User: A methionine on one of the target's helices lies against a phenylalanine and a glutamine of this minibinder. The target is a DUF1311 domain-containing protein from Cyanobacteriota.

Target sequence: MQWDQSILGITALLIGSAMYLNVPTQAQSNRPPIDNQPSNIKIDCQNPRSQFDLNFCAAERVKTAEQQLNQAYQRAIAKFKGTPQEAQLIAAQSAWTKFRDADCAFVRDRFKGGSMAPMVYSSCIARLSQQRRQELLSYLTETGL

Starting binder: MDPFDLQFRAAARRLKEIEEKGSAELERRLGADFTLSDRSLAYLRRRSPELSPAQREIFRRVFGRA

This is the structural model for those sequences.
Amino acid sequence: MQWDQSILGITALLIGSAMYLNVPTQAQSNRPPIDNQPSNIKIDCQNPRSQFDLNFCAAERVKTAEQQLNQAYQRAIAKFKGTPQEAQLIAAQSAWTKFRDADCAFVRDRFKGGSMAPMVYSSCIARLSQQRRQELLSYLTETGL
Amino acid sequence: MDPFDLQFRAAARRLKEIEEKGSAELERRLGADFTLSDRSLAYLRRRSPELSPAQREIFRRVFGRA
């Protein structure tokens, strides 16, 4: 039997099995019983009523901002595919992502110890992602060439 | 979206509800639902003129100790 990379792959599968098994573990049983809320676990982001609601709604805006950013990124990559600029854009996006995450962690940690910190982090991520999206979209127009 | 502005608007909606219903329980819940840092309190105090007189009094009762 071949011993080398196959064994590493099996080890990775065992780690993946742990992620596969994270569905109803005892460690997650001490989470607040959000599933039992009468509102059917729905937060009205048009009318948030608590800091918890505000934090949740900011996280939802991150999902949208990141989906839009990824769409702009994929369009920009496709435009430069097969050119030297493709590799440059890949490297630039990687560096930018590291910057965004670090910058927003710094901003968040100025609110450390408060319940607002998650909303501050998410708002920062969404804002920077929206700005980066606009930059990437500019590469698709004649002025962004 | 300014986090302080979002927090103020959410708190203001709750203050309006408390003003309309006059409920001591809603007042207690407001304090539990918003654990405000000194920075958040300073921001909300600067915007308190946007509240009605009754809402400002509720705000002072719930958050004004500190």

What else forms the interface?

Model: That methionine is M116. Binder helix 1 also meets target F111, V120 and L54, and the N47–S50 loop, while helices 2 and 3 add backbone hydrogen bonds. All structures and effects here are computed, not measured, by comparing predicted interfaces.

User: What does the first trial, S40E+Y43E, do?

Model: It brings a large predicted loss. In binder helix 3, S40 only grazes target M116 and Y43 has no lasting contact. The variant has no reliable placement, which those sparse contacts don't explain.

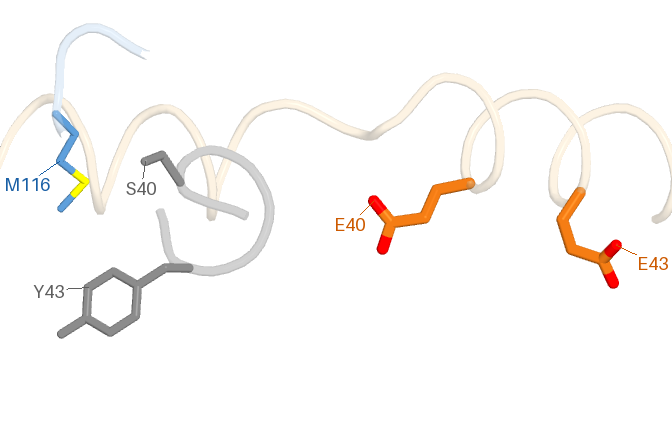
S40E+Y43E overlaid on the earlier pose near target M116, with old side chains gray, new ones orange and target residues blue. Here and below, any dashes link polar atoms that lie close in one sampled model; the text goes by what most predictions agree on, which may be fewer bonds.

User: And L6Q+R13N+S40E?

Model: This comes out ahead in the prediction and becomes the working design. In helix 1, Q6 settles against target M119, which leucine only brushed. N13 keeps arginine's hydrogen bond to the target's P48 backbone, adds one to N47 and touches R49, perhaps helped by shedding positive charge. E40 rests on M116, though binder M1 leaves target R61. No edit earns sole credit, but S40E's presence casts suspicion on Y43E in the previous trial.

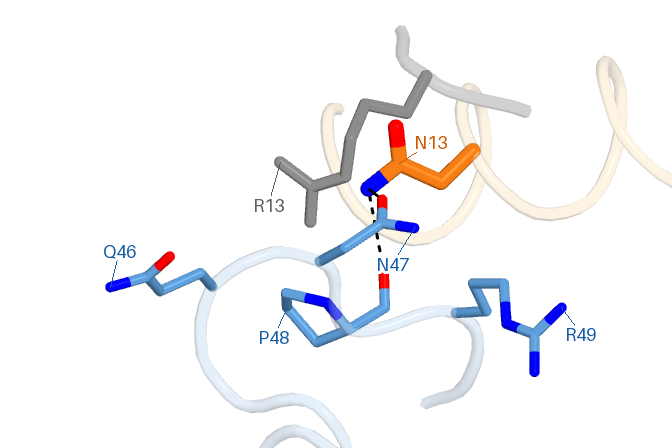
R13N beside target Q46, N47, P48 and R49.

User: What about F4N+A10G+E40F?

Model: Predicted binding is sharply reduced, with no dependable pose. In helix 1, F4 covered target F111 and M116, and A10 fitted against P48, R49 and L54. Asparagine and glycine offer less nonpolar surface, and glycine may loosen the helix. The bulky F40 could also crowd M116.

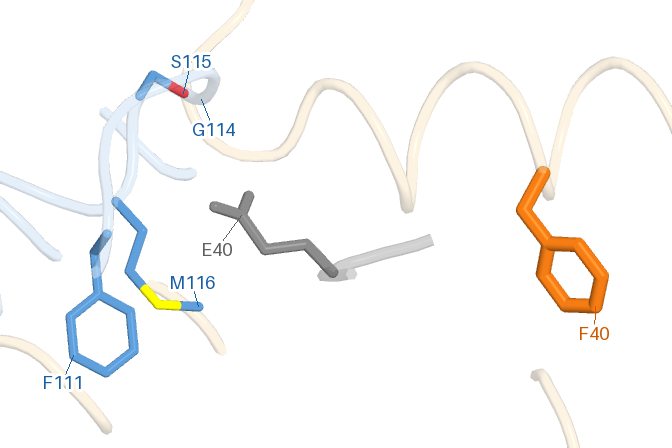
E40F overlaid on the earlier pose near target F111, G114, S115 and M116.

User: How does N13F+F34S fare?

Model: It falls far behind in the prediction, and its placement is uncertain. Phenylalanine cannot make N13's side-chain hydrogen bonds to the target loop. In the binder's own loop, serine probably cannot replace F34's ring against target R49, S50 and Q51.

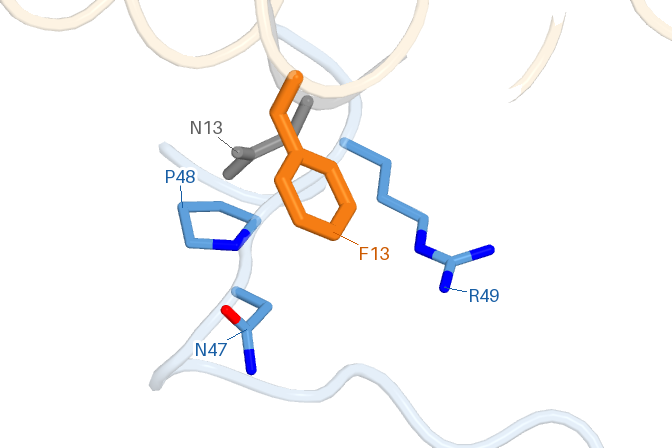
N13F beside target N47, P48 and R49.

User: And A10W+T35H+R39M?

Model: These edits are predicted to be very damaging, leaving no trustworthy pose. Tryptophan may not fit alanine's space by target P48 and L54. Methionine cannot reproduce the hydrogen bond from R39, in helix 3, to the target's R110 backbone. Loop residue T35 bonds to target S115 through its backbone, so histidine's effect is less clear.

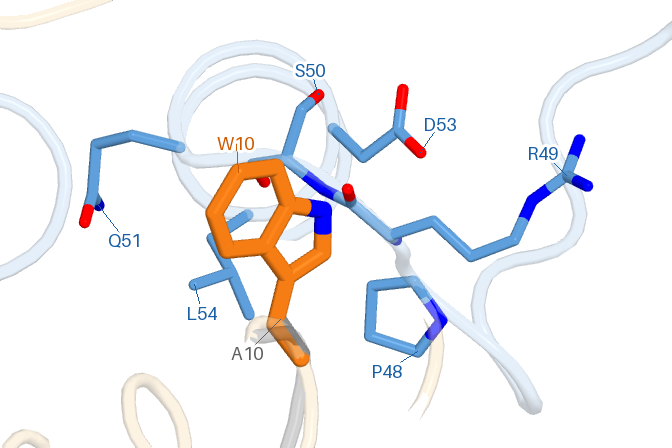
A10W overlaid on the earlier pose near target P48–Q51, D53 and L54.

User: What happens with R9Y+S37R?

Model: The predicted loss is large, and the binder finds no convincing position. R9 in helix 1 hardly reaches target P48, while loop residue S37 lies against G113. Arginine might be too large there, but that is an inference.

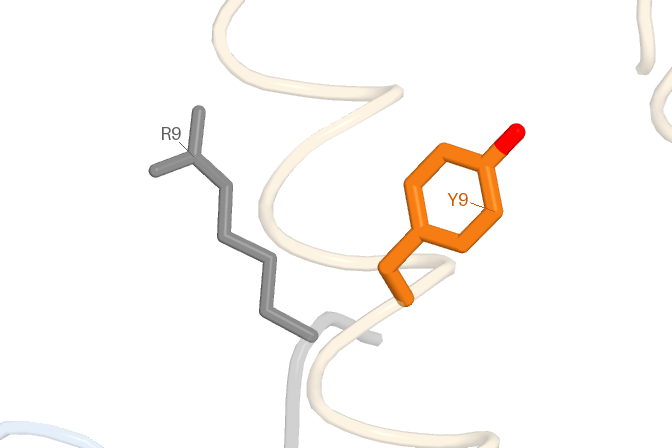
R9Y overlaid on the earlier pose, with no target residue close enough to draw.

User: And Q6L+E17P?

Model: The pair is predicted to diminish binding greatly, with no reliable pose. Q6 lay against target M119, but leucine was workable in the starting design. Proline is the likelier problem, since it removes E17's salt bridge to target R49 and can kink helix 1.

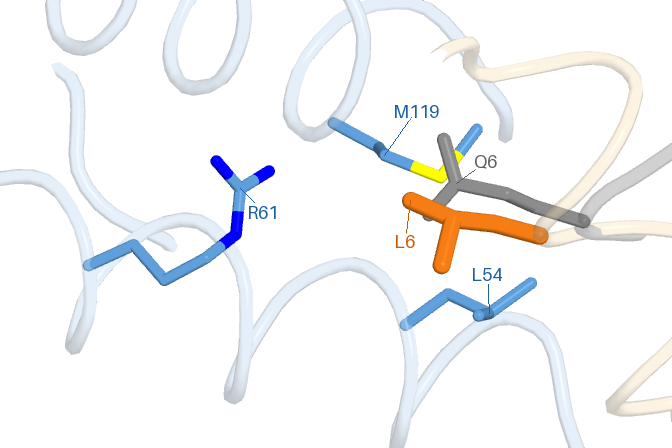
Q6L near target L54, R61 and M119.

User: What does D33Q+S37N do?

Model: It is predicted to boost binding and becomes the working design. In helix 2, Q33 keeps aspartate's contact with target S50 and its backbone hydrogen bond to Q51. N37 only skims G113 and G114. Elsewhere, binder Q6 gains a hydrogen bond to target R61, and binder P3 moves from F111, M116 and V120 to M119 and S123. The benefit may be indirect, as the edited residues' own contacts don't explain it.

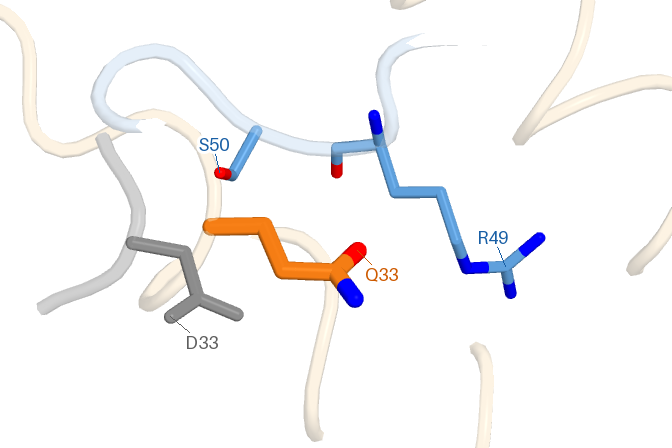
D33Q beside target R49 and S50.

User: How about N13R+L30I+Y43E?

Model: Predicted binding is much reduced, and the pose is unresolved. N13 now only grazes target N47, and L30 in helix 2 has no persistent contact. Y43, however, now rests on target F111, an aromatic pairing that glutamate cannot supply. That fits the earlier suspicion without isolating Y43E.

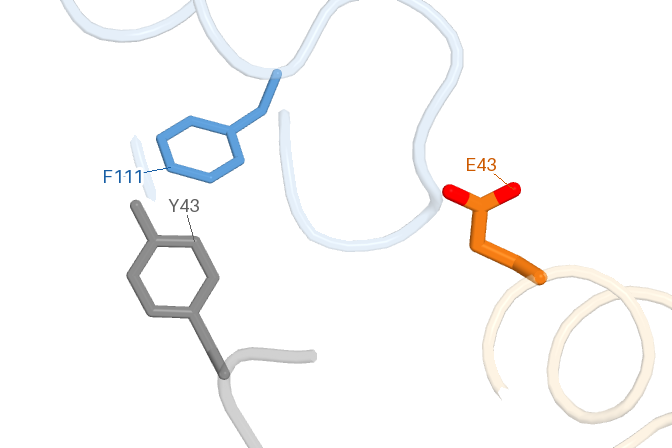
Y43E overlaid on the earlier pose near target F111.

User: And R9E+N13R?

Model: This gives a large predicted loss. Position 9 has no stable target contact before or after. R13 gains a hydrogen bond to target N47, while binder A10 loses P48. Such modest changes don't account for the size of the drop.

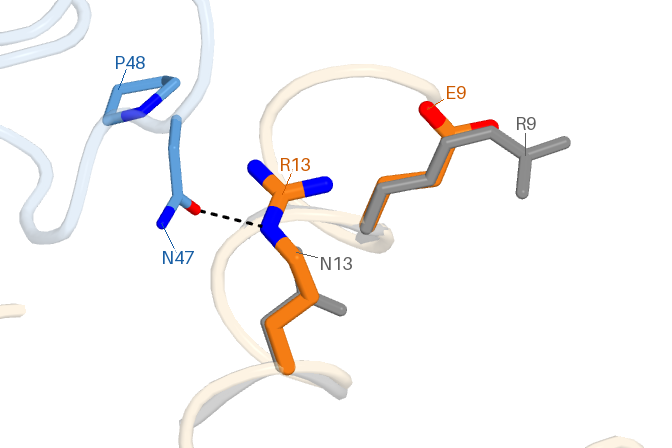
R9E+N13R near target N47 and P48, with the old binder overlaid on the new pose.

User: What about F4N+R14E?

Model: It comes out far behind in the prediction. In helix 1, E14 turns a like-charge encounter with target R49 into a salt bridge, but gives up R14's hydrogen bonds to N47 and the P48 backbone. N4 loses F111 and scarcely reaches M116. Binder P3 slips back to its previous partners, and Q6 loses its bond to R61. The charge match apparently cannot repay those losses.

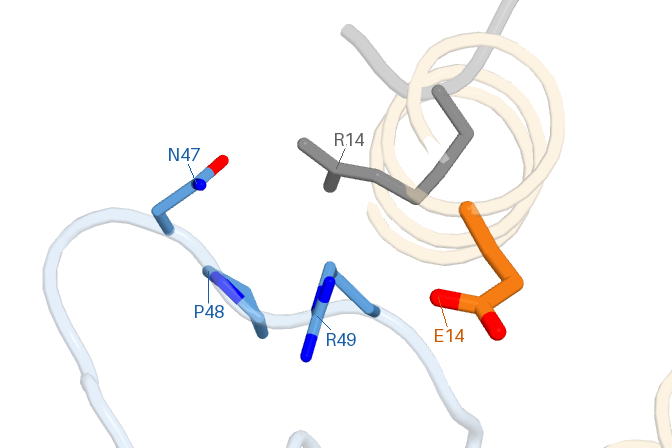
R14E beside target N47, P48 and R49.

User: And A10P+E17Q+R39H?

Model: The set is predicted to be severely damaging, with no credible placement. Proline may distort helix 1 where A10 meets target P48 and L54. Neutral glutamine cannot keep the R49 salt bridge, and histidine may be too short to reach F111 and the R110 backbone as R39 does.

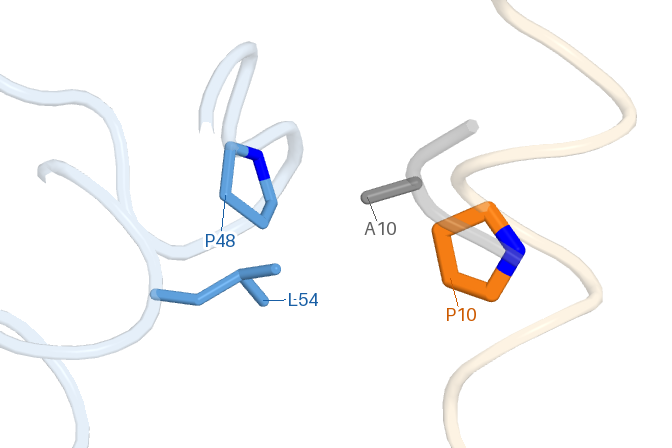
A10P overlaid on the earlier pose near target P48 and L54.

User: How does Q7F+N13R fare?

Model: A large predicted loss follows. In helix 1, F7 still touches target M116 but loses glutamine's hydrogen bond to Q51 and its contact with L54. R13 bonds to N47, and binder L36 reaches M116, while R39 leaves F111. Position 7 seems to need its polar tip, though N13R may contribute to the loss.

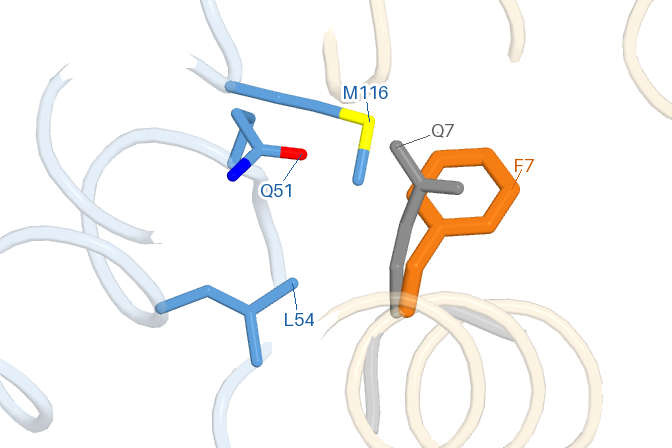
Q7F among target Q51, L54 and M116.

User: What about Q6D+E17Q+E40L?

Model: Predicted binding drops steeply, and no pose is dependable. In the working design, E40 lies against target G114 and M116 and hydrogen-bonds to S115 and the S115–M116 backbone, which leucine's side chain cannot do. Q17 forfeits the R49 salt bridge, and D6 may be too short to span M119 and R61.

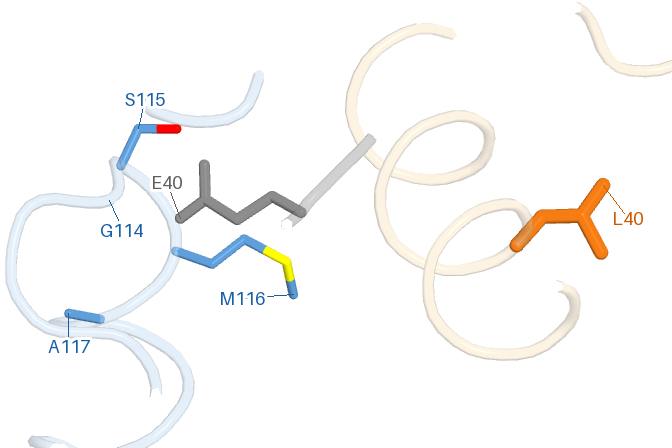
E40L overlaid on the earlier pose near target G114–A117.

User: And F4M+N37R+E40D?

Model: These are predicted to diminish binding heavily, leaving the placement in doubt. Methionine lacks F4's flat ring against target F111 and M116. Aspartate keeps E40's charge but may not reach its hydrogen-bond partners. Arginine at 37 again may crowd the target's G113–G114 stretch.

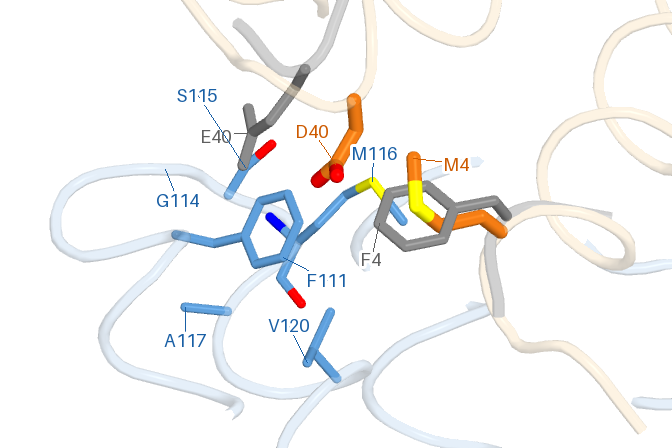
E40D+F4M overlaid on the earlier pose near target F111, G114–A117 and V120.

User: What does P3M+L26F+F34M do?

Model: It ends up far behind in the prediction, and the binder shifts. In helix 1, M3 keeps target M119 and trades S123 for M116 and V120. F26 in helix 2 loses leucine's faint touch on R49, and M34 keeps S50 and Q51 but loses R49. Binder Q6 swaps R61 and M119 for L54, which Q7 loses. The new packing seems not to offset this rearrangement.

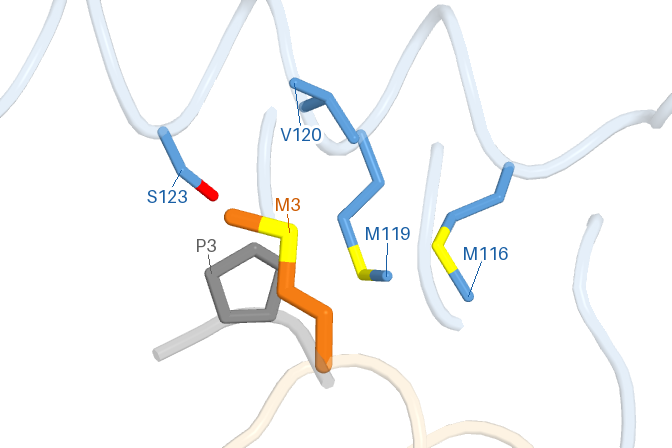
P3M near target M116, M119, V120 and S123.

User: Which design is best overall?

Model: The one carrying L6Q+R13N+D33Q+S37N+S40E. It has a confidently modelled interface and a large predicted gain over the start.

Final binder: MDPFDQQFRAAANRLKEIEEKGSAELERRLGAQFTLNDRELAYLRRRSPELSPAQREIFRRVFGRA

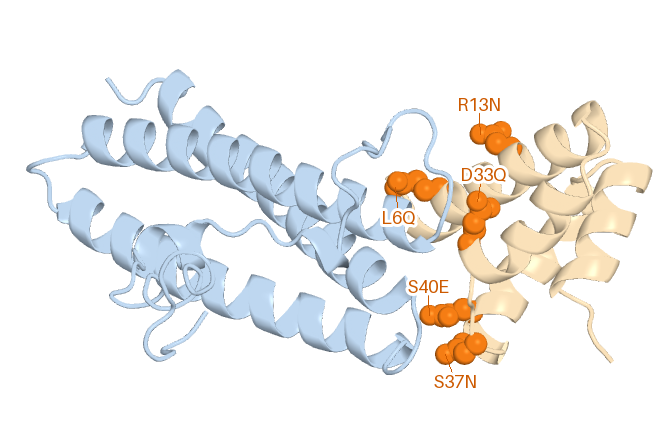
The final complex, target pale blue and binder pale orange, with side chains that differ from the start as orange spheres.

User: So what does this target want from a binder?

Model: Every trial combines edits, so single-position preferences are inferences. The predictions favor aromatic binder residues at 4, against target F111 and M116, at 43, against F111, and at 34, against R49–Q51. They favor a small alanine at 10, proline at 3, and glutamines at 6 and 7 for hydrogen bonds to target R61 and Q51.

They also favor glutamate at 17 to pair with target R49, and at 40 to bond with S115 and the nearby backbone. Binder arginines at 14 and 39 reach the backbones of target P48 and R110, while positions 33 and 35 bond through their own backbones.

They argue against proline at 10 or 17, large side chains at 10, 13 or 37, and giving up existing hydrogen bonds or aromatic packing for an apparent charge match.